# A minibinder for a Yersinia DUF2326 domain-containing protein

The starting design is a helical minibinder of 82 residues that lays its first and third helices against a DUF2326 domain-containing protein from Yersinia. All structures and binding effects described here come from computation, not experiment.

The target, possibly one domain of the full protein: MPRIENMNFITASYGDFIFHRLDFSIDDHDFIIIFSEVVMLDNGGTSSFSNDDVGFIIPANTYEVKFDRAENFRNDLYFELPTAEYSKLGYQSLMRLGNALNIIITNHYNKFKPRAYLSVAINTRLKMFYDRLCENQDFDIPVEIKIDIGEGGRGYAIKTPRFYDTTA

The starting design: DSEEELERREIRIAIKIIKRSLDNLAKRENLTEEDVKKIAKNAEEYAEHKSKYPRFEPLSKEEIFIIKRLYDTIKEEEAKLQ

Predicted starting complex, target first:
Amino acid sequence: MPRIENMNFITASYGDFIFHRLDFSIDDHDFIIIFSEVVMLDNGGTSSFSNDDVGFIIPANTYEVKFDRAENFRNDLYFELPTAEYSKLGYQSLMRLGNALNIIITNHYNKFKPRAYLSVAINTRLKMFYDRLCENQDFDIPVEIKIDIGEGGRGYAIKTPRFYDTTA
Amino acid sequence: DSEEELERREIRIAIKIIKRSLDNLAKRENLTEEDVKKIAKNAEEYAEHKSKYPRFEPLSKEEIFIIKRLYDTIKEEEAKLQ
Repeated sequence: MPRIENMNFITASYGDFIFHRLDFSIDDHDFIIIFSEVVMLDNGGTSSFSNDDVGFIIPANTYEVKFDRAENFRNDLYFELPTAEYSKLGYQSLMRLGNALNIIITNHYNKFKPRAYLSVAINTRLKMFYDRLCENQDFDIPVEIKIDIGEGGRGYAIKTPRFYDTTA
Repeated sequence: DSEEELERREIRIAIKIIKRSLDNLAKRENLTEEDVKKIAKNAEEYAEHKSKYPRFEPLSKEEIFIIKRLYDTIKEEEAKLQ
């Protein structure tokens, strides 16, 4: 069972740069998810993707979403394979992780109302996981999902209902 | 100290995020680490006198100052880990 009942995102600001962090657990596996506000400049700004990569103009109030095992953050590893000390997730835990990510993103949208989310799968296993999540997604909010973005098809975008808001 | 350990982890996470943002921008603009350092240390000069510095002339004034802010923020947070 995911343990995300009280979803308090930790906000960190460094000048104009905003991050939201949530620590969560799936069974005995600890994770951190981070929403990083894209600093908007021409052609995608600080995002992992250009406008040409995603096929639309990335709007203001876009967040890049990344998650990883908590031990990877502690060990200065980023989306690398877990050490032998940390076990792999079984099928049931992966399904619960997918459900948890859906719930977390939905709650983040409800609180912060971004126009878009971006994500990148840094390896093949994460790409396969993200592809299955996008195929079977059941967000309570109406979103438009684009997959296979960029080189290797490793990019993902979610256009939220606020995507078409024209206010700056 | 558990409280101190938690704070240091938060600082490391912030550094990692901001470094990724700077790296994304640097790659898109074909900038090396040395280029980023130069821009961060000389941002006002490069922004105000772009024609004197052909290497960086394609960068917008806004882009130059964003690079500086990302770089300076990273260095400030790294200093907290000393």

Helix 1 crosses the target's strands, where Tyr14, Phe19 and Ile34 form a hydrophobic patch beside Arg21, and continues to the target loop spanning Gly45 to Phe49. Helix 3 lies against target Tyr14, Asp16, Phe17, Val39 and Leu41. Each round makes substitutions in the incumbent, the best design so far, and is compared with it.

## The binding face of helix 1

Q: What happens on changing glutamate 10 to leucine in helix 1 and threonine 73 to valine in helix 3?

A: The pair is expected to reduce affinity sharply. In the incumbent, Glu10 forms a salt bridge with target Arg21, and Thr73 rests against target Tyr14. Both substitutions remove polar groups, but the variant cannot be placed reliably on the target, and neither can be blamed alone. The starting design stays.

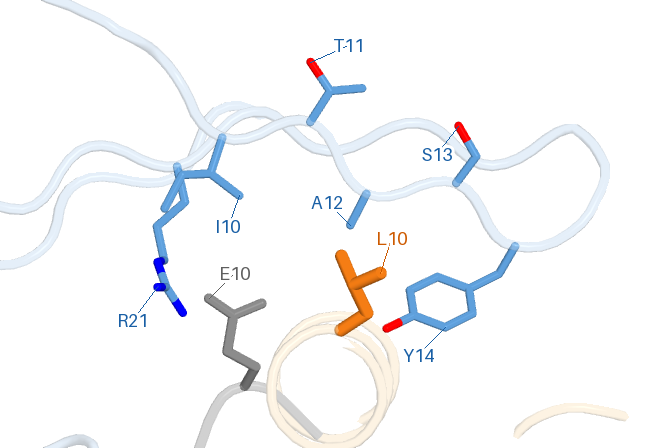
Glutamate 10 to leucine, laid onto the incumbent's pose, with the old side chain in gray, the new one in orange and target residues, including Tyr14 and Arg21, in blue. These views use one predicted model apiece and draw its polar contacts as dashes; some don't hold up in repeat predictions, and the text doesn't count them.

Q: What does arginine 20 to glutamate do, farther along helix 1?

A: Expected affinity is essentially unchanged. Binder Arg20 lies against target Lys66, a like charge. Glutamate makes a salt bridge with that lysine but comes close to target Glu64, so it may just exchange one repulsion for another. Arg20 is retained.

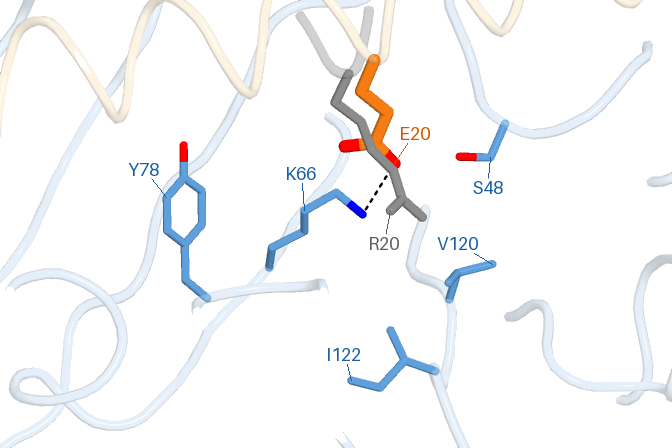
Arginine 20 to glutamate, with target Ser48, Lys66 and Tyr78.

Q: How does alanine 14 to tyrosine fare?

A: A large reduction in affinity is expected, and the alanine stays. Binder Ala14 sets its methyl group against target Tyr14. The variant has no dependable bound model, but a plausible reading is that an aromatic ring cannot fit where the helix comes so close.

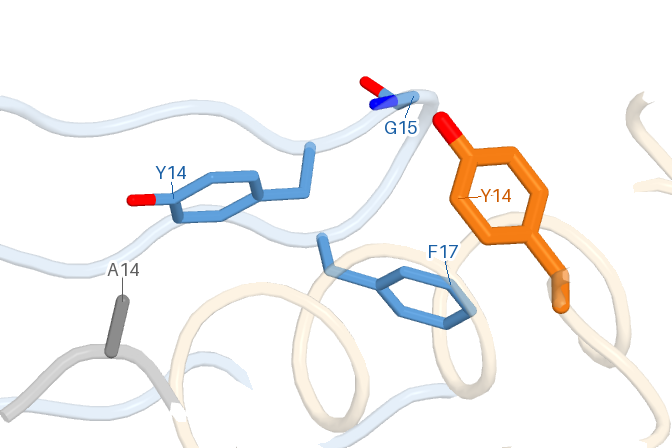
Alanine 14 to tyrosine, overlaid on the incumbent's pose beside target Tyr14, Gly15 and Phe17.

## The target loop around Gly45

Q: What comes of arginine 28 to valine, in helix 1?

A: It is expected to reduce affinity greatly. Binder Arg28 hydrogen-bonds to the backbone of target Gly45, Ser47 and Phe49. Valine's short side chain cannot donate hydrogen bonds, which may be why no convincing complex emerges. The incumbent stands.

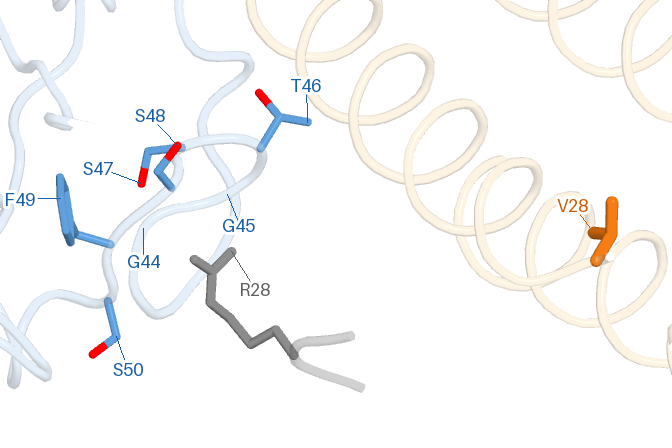
Arginine 28 to valine, superimposed on the incumbent's pose near target Gly45, Ser47 and Phe49.

Q: And arginine 28 to tyrosine?

A: Expected affinity again falls steeply, and the variant is set aside. Its placement is uncertain, but a neutral hydroxyl on a rigid ring probably cannot stand in for arginine's charged guanidinium group among the loop's backbone carbonyls.

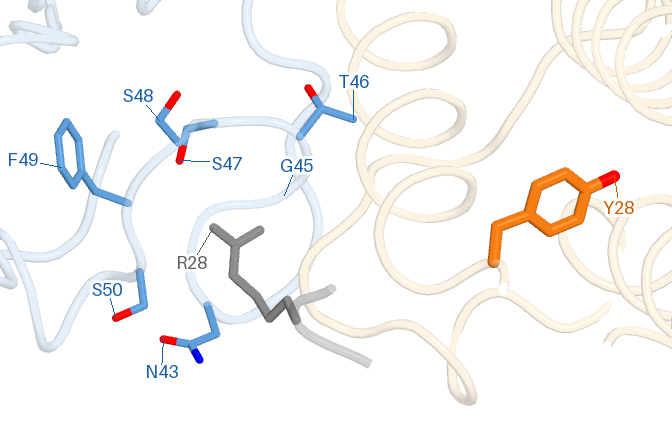
Arginine 28 to tyrosine, laid onto the incumbent's pose near target Asn43, Gly45, Ser47 and Phe49.

Q: What about arginine 28 to isoleucine?

A: This too is expected to reduce affinity severely, so Arg28 remains. Isoleucine offers only hydrocarbon to a polar stretch of backbone, and no trustworthy pose results. Taken together, these replacements suggest that the loop needs arginine's combination of reach, charge and hydrogen bonding.

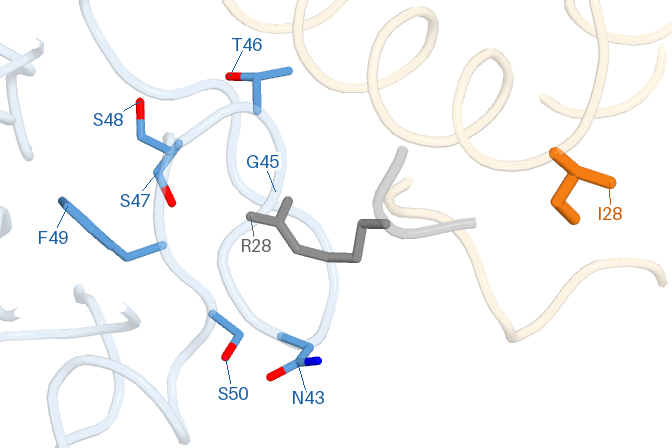
Arginine 28 to isoleucine, overlaid on the incumbent's pose with target Gly45, Ser47 and Phe49.

## The target's strands and Phe73

Q: What follows from alanine 14 to phenylalanine together with lysine 16 to glutamine?

A: Much lower affinity is expected, and neither is kept. The incumbent's Ala14 touches target Tyr14, while its Lys16 makes a salt bridge with target Asp76. The variant's binding mode is unresolved. Crowding at binder position 14 would agree with the tyrosine result, though the lost charge could also contribute.

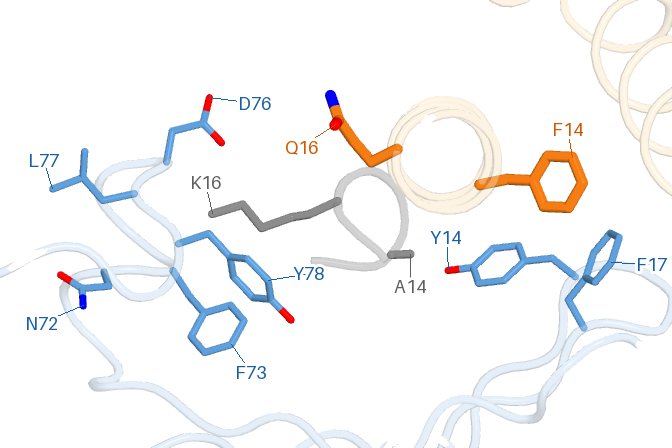
Alanine 14 to phenylalanine and lysine 16 to glutamine, laid onto the incumbent's pose with target Tyr14, Phe17, Phe73 and Asp76.

Q: What is the effect of glutamate 10 to methionine?

A: It is expected to enhance affinity greatly, and the variant becomes the incumbent. Binder position 10 gives up its salt bridge with target Arg21 and instead nestles against target Tyr14, Phe19 and Ile34. A flexible, nonpolar side chain seems to gain more from this patch than glutamate does from its charge pair. Elsewhere, binder Thr73 picks up target Phe17, and binder Ile17 loses target Ile34.

Leucine is also nonpolar, so the opposite result in the first round could reflect either its branched shape or the accompanying substitution of binder Thr73.

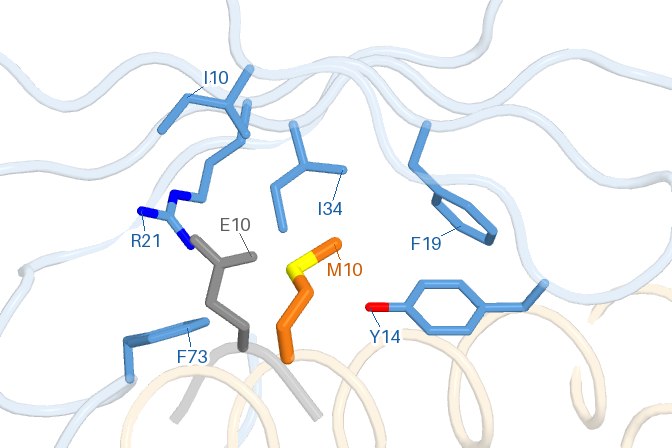
Glutamate 10 to methionine, with target Tyr14, Phe19, Arg21 and Ile34.

Q: How does the neighbouring substitution, arginine 9 to glutamate, turn out?

A: Enhanced affinity is expected, and Glu9 joins Met10 in the incumbent. Binder Arg9 lies against target Phe73 and Arg74, whereas glutamate forms salt bridges with target Arg21 and Arg74. Complementing this positive site is the likely benefit.

Other contacts shift too. Binder Met10 now touches target Arg21, and binder Ile17 regains target Ile34, while binder Glu62 nears the like charge of target Asp42 and binder Arg28 loses contact with target Asn43.

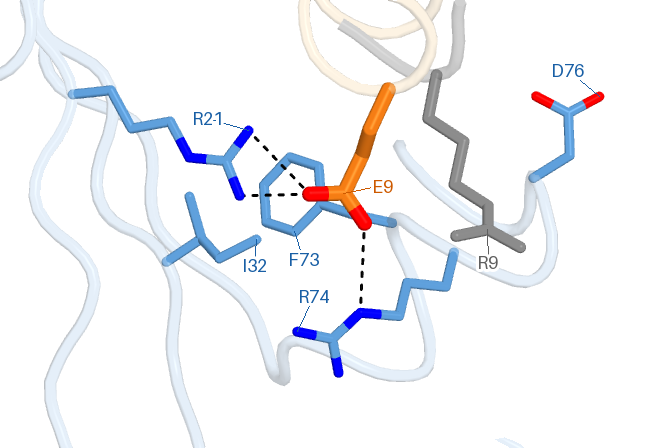
Arginine 9 to glutamate, with target Arg21, Phe73 and Arg74.

Q: What does isoleucine 13 to lysine do, a turn farther along the helix?

A: The substitution is expected to reduce affinity drastically and is dropped. Binder Ile13 sits against target Ile34 and Phe73. The lysine variant cannot be positioned with confidence, perhaps because burying a charge between those nonpolar side chains is costly.

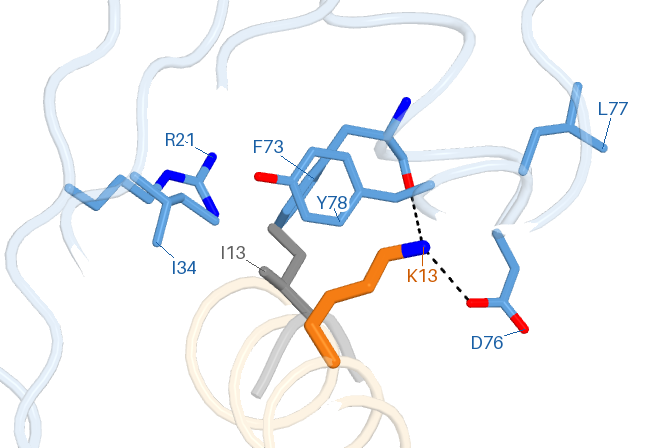
Isoleucine 13 to lysine, with target Arg21, Ile34 and Phe73.

Q: What if glutamate 9 to aspartate is combined with leucine 25 to aspartate?

A: Together they are expected to reduce affinity heavily, leaving the incumbent in place. No reliable complex is predicted. At binder position 9, the shorter acid may struggle to reach target Arg21 and Arg74. At position 25, a charge replaces a hydrophobic contact with target Leu41. Either or both could be responsible.

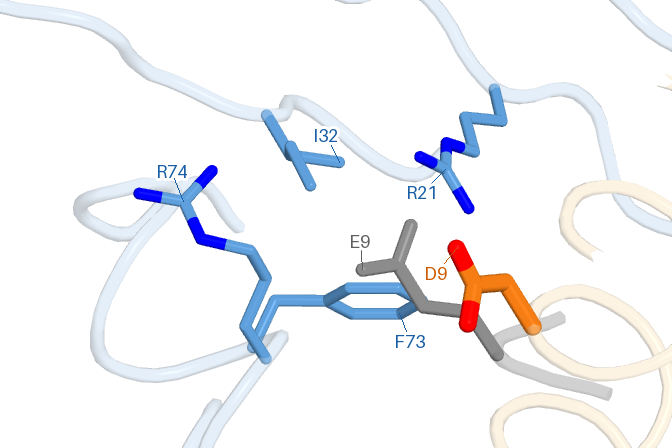
Glutamate 9 to aspartate, with target Arg21, Ile32, Phe73 and Arg74.

## Helix 3 and the target loop around Leu41

Q: How do aspartate 1 to methionine, at the binder's N terminus, and isoleucine 66 to valine, in helix 3, fare together?

A: They are expected to enhance affinity, and both are carried forward. Binder Asp1 has no lasting target contact, and Met1 only grazes target Arg74. Binder Val66 meets target Val39 and Leu41 just as isoleucine does, while binder Leu25 gains contact with target Thr46. These small shifts do not clearly explain the gain, and the credit cannot be divided.

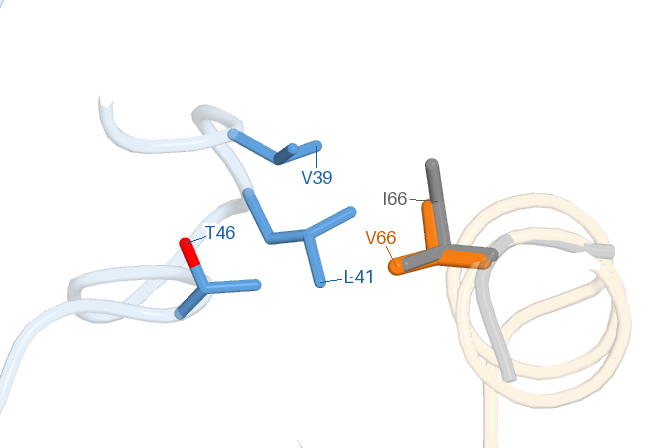
Isoleucine 66 to valine, with target Val39, Leu41 and Thr46.

Q: What results from glutamate 62 to lysine?

A: No appreciable change in affinity is expected, so Glu62 stays. Both side chains lean on target Leu41, and lysine adds a hydrogen bond to the backbone of target Met40. Binder Arg28 and Glu63 also gain hydrogen bonds to target Asn43. Such bonds may do little more than replace those made with water.

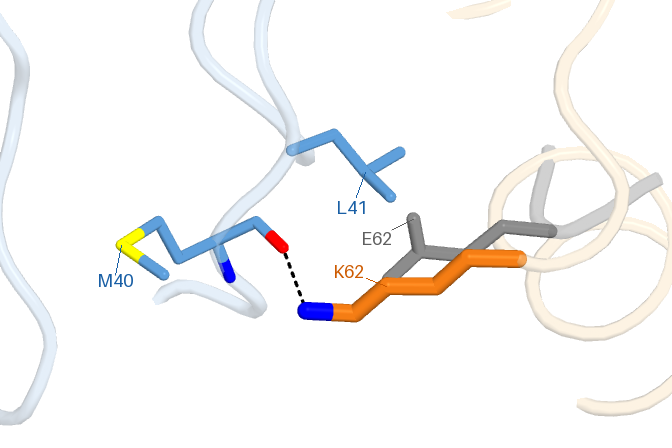
Glutamate 62 to lysine, with target Met40 and Leu41.

## Helix 1 and the flanking target loops

Q: What is the outcome of lysine 16 to methionine?

A: Affinity is expected to hold about level. In this incumbent, Lys16 lies along target Tyr78 and Phe79, whereas methionine contacts target Phe73 and Tyr78. Either long side chain seems able to cover this aromatic surface, and the lysine is kept.

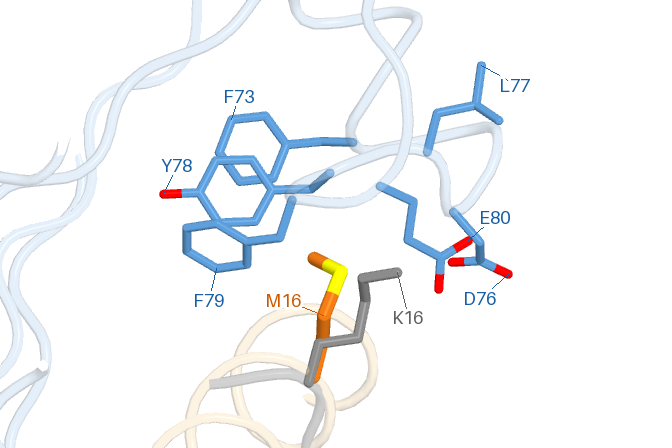
Lysine 16 to methionine, with target Phe73, Tyr78 and Phe79.

Q: What about isoleucine 17 to tryptophan with leucine 25 to serine?

A: The combination is expected to reduce affinity sharply and is not adopted. Binder Trp17 keeps isoleucine's contacts with target Phe19, Ile34 and Phe79 and extends to Ser36, Glu64 and Lys66. Binder Ser25, however, loses target Leu41 and only brushes Gly45 and Thr46.

Binder Glu7, Met10 and Ile18 also lose contacts with target Tyr14, Ile34 and Phe19, respectively. The bulky ring may displace the helix, the small serine may leave a gap, or both.

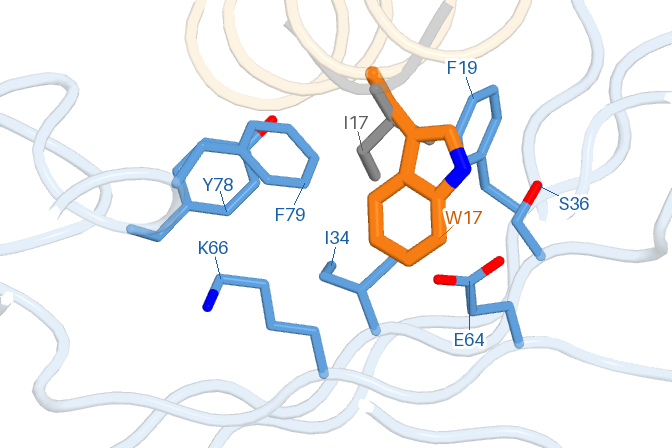
Isoleucine 17 to tryptophan, with target Phe19, Ile34, Ser36, Glu64, Lys66 and Phe79.

Q: What happens with serine 21 to isoleucine and asparagine 24 to glutamate?

A: Reduced affinity is expected, and the incumbent holds. Binder Ser21 fits against target Thr46, and binder Asn24 hydrogen-bonds to the backbone of target Thr46 and Ser47. Their replacements merely skim the loop, possibly because isoleucine is bulkier and glutamate cannot donate hydrogen bonds as an amide does. Binder Leu25 also loses target Leu41, and a new salt bridge from binder Lys16 to target Glu80 apparently does not compensate.

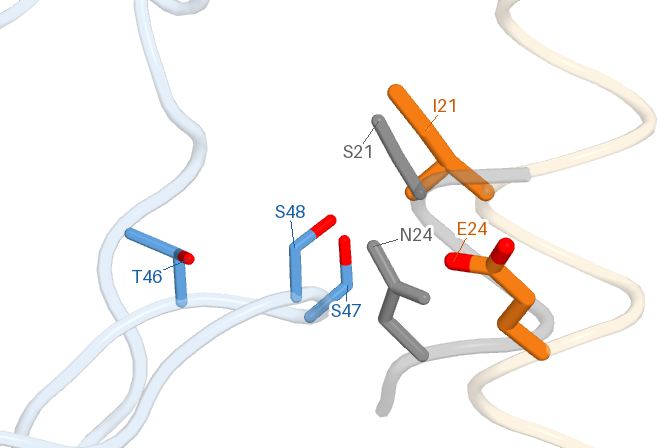
Serine 21 to isoleucine and asparagine 24 to glutamate, with target Thr46, Ser47 and Ser48.

Q: How does serine 21 to threonine compare?

A: It is expected to leave affinity much the same, and Ser21 stays. Threonine preserves the contact with target Thr46. Binder Asn24 loses its hydrogen bonds to the loop backbone and binder Glu7 its bond to target Tyr14, while binder Lys16 pairs with target Glu80 and binder Arg69 reaches target Phe17. These changes may roughly cancel, which suggests that Asn24's bonds alone do not explain the previous round.

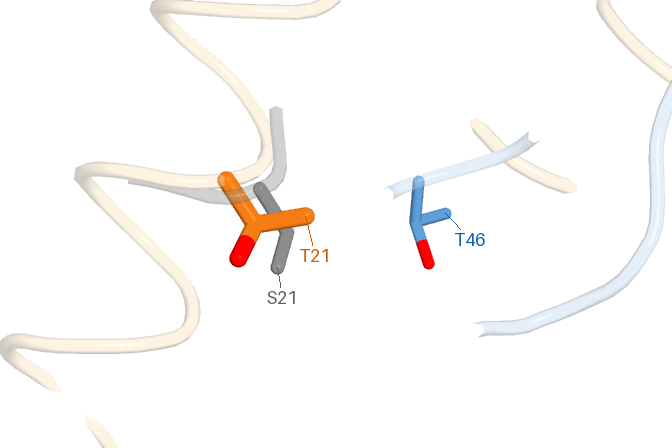
Serine 21 to threonine, with target Thr46.

Q: What do glutamate 7 to valine and arginine 28 to serine do together?

A: A steep reduction in affinity is expected, and neither is retained. The incumbent's Glu7 hydrogen-bonds to target Tyr14, and its Arg28 to the backbone of target Gly45 and Ser47. The variant finds no well-defined position. The earlier rounds make the loss of arginine a likely cause, but the effect of Val7 alone is unknown.

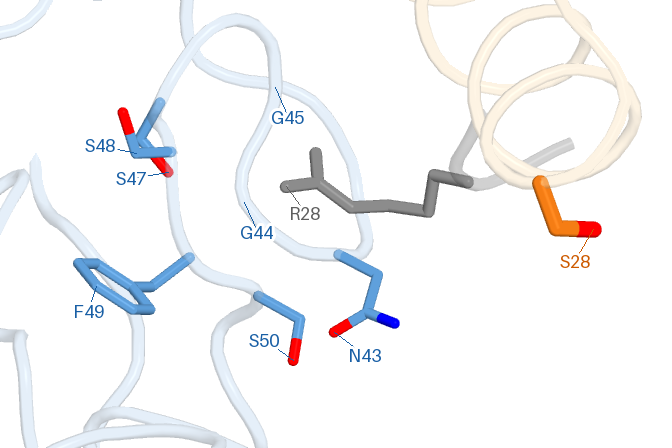
Arginine 28 to serine, superimposed on the incumbent's pose near target Gly45, Ser47 and Phe49.

## The whole interface

The best design carries aspartate 1 to methionine, arginine 9 to glutamate, glutamate 10 to methionine and isoleucine 66 to valine. Its interface is confidently predicted, and its expected affinity is far above that of the starting design.

Its sequence: MSEEELEREMIRIAIKIIKRSLDNLAKRENLTEEDVKKIAKNAEEYAEHKSKYPRFEPLSKEEIFVIKRLYDTIKEEEAKLQ

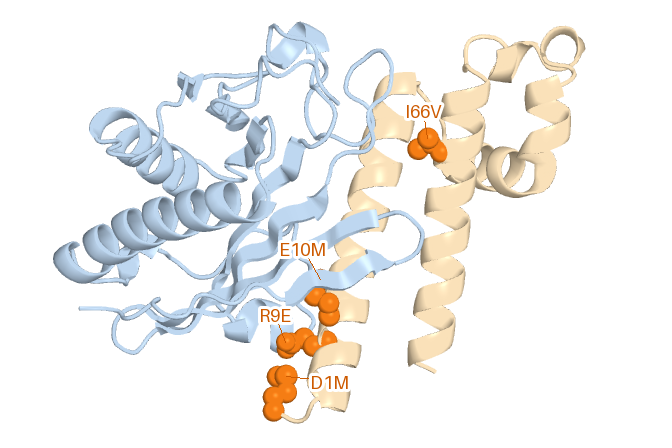
The final complex, with the target in pale blue, the binder in pale orange and the side chains that differ from the start as orange spheres.

The predictions favor a nonpolar face on helix 1, with Met10, Ile13, Ala14, Ile17 and Ile18 covering the target's Tyr14, Phe17, Phe19, Ile34, Phe73 and Phe79. To one side, they favor glutamate at binder position 9, paired with target Arg21 and Arg74. To the other, they favor Arg28 bonded to the target loop's backbone, supported by a small residue at binder position 21, with Asn24 and Leu25 retained. On helix 3, Val66 and Leu70 supply hydrophobic contacts to target Val39, Leu41 and Phe17, and binder Arg69 pairs with target Asp16.

The single substitutions tried at binder positions 16, 20 and 62 make little predicted difference. The predictions weigh against an aromatic ring at position 14, lysine at 13 and every tested replacement of Arg28. They also discourage tryptophan at 17 and short polar residues at 25, although that evidence comes only from paired substitutions.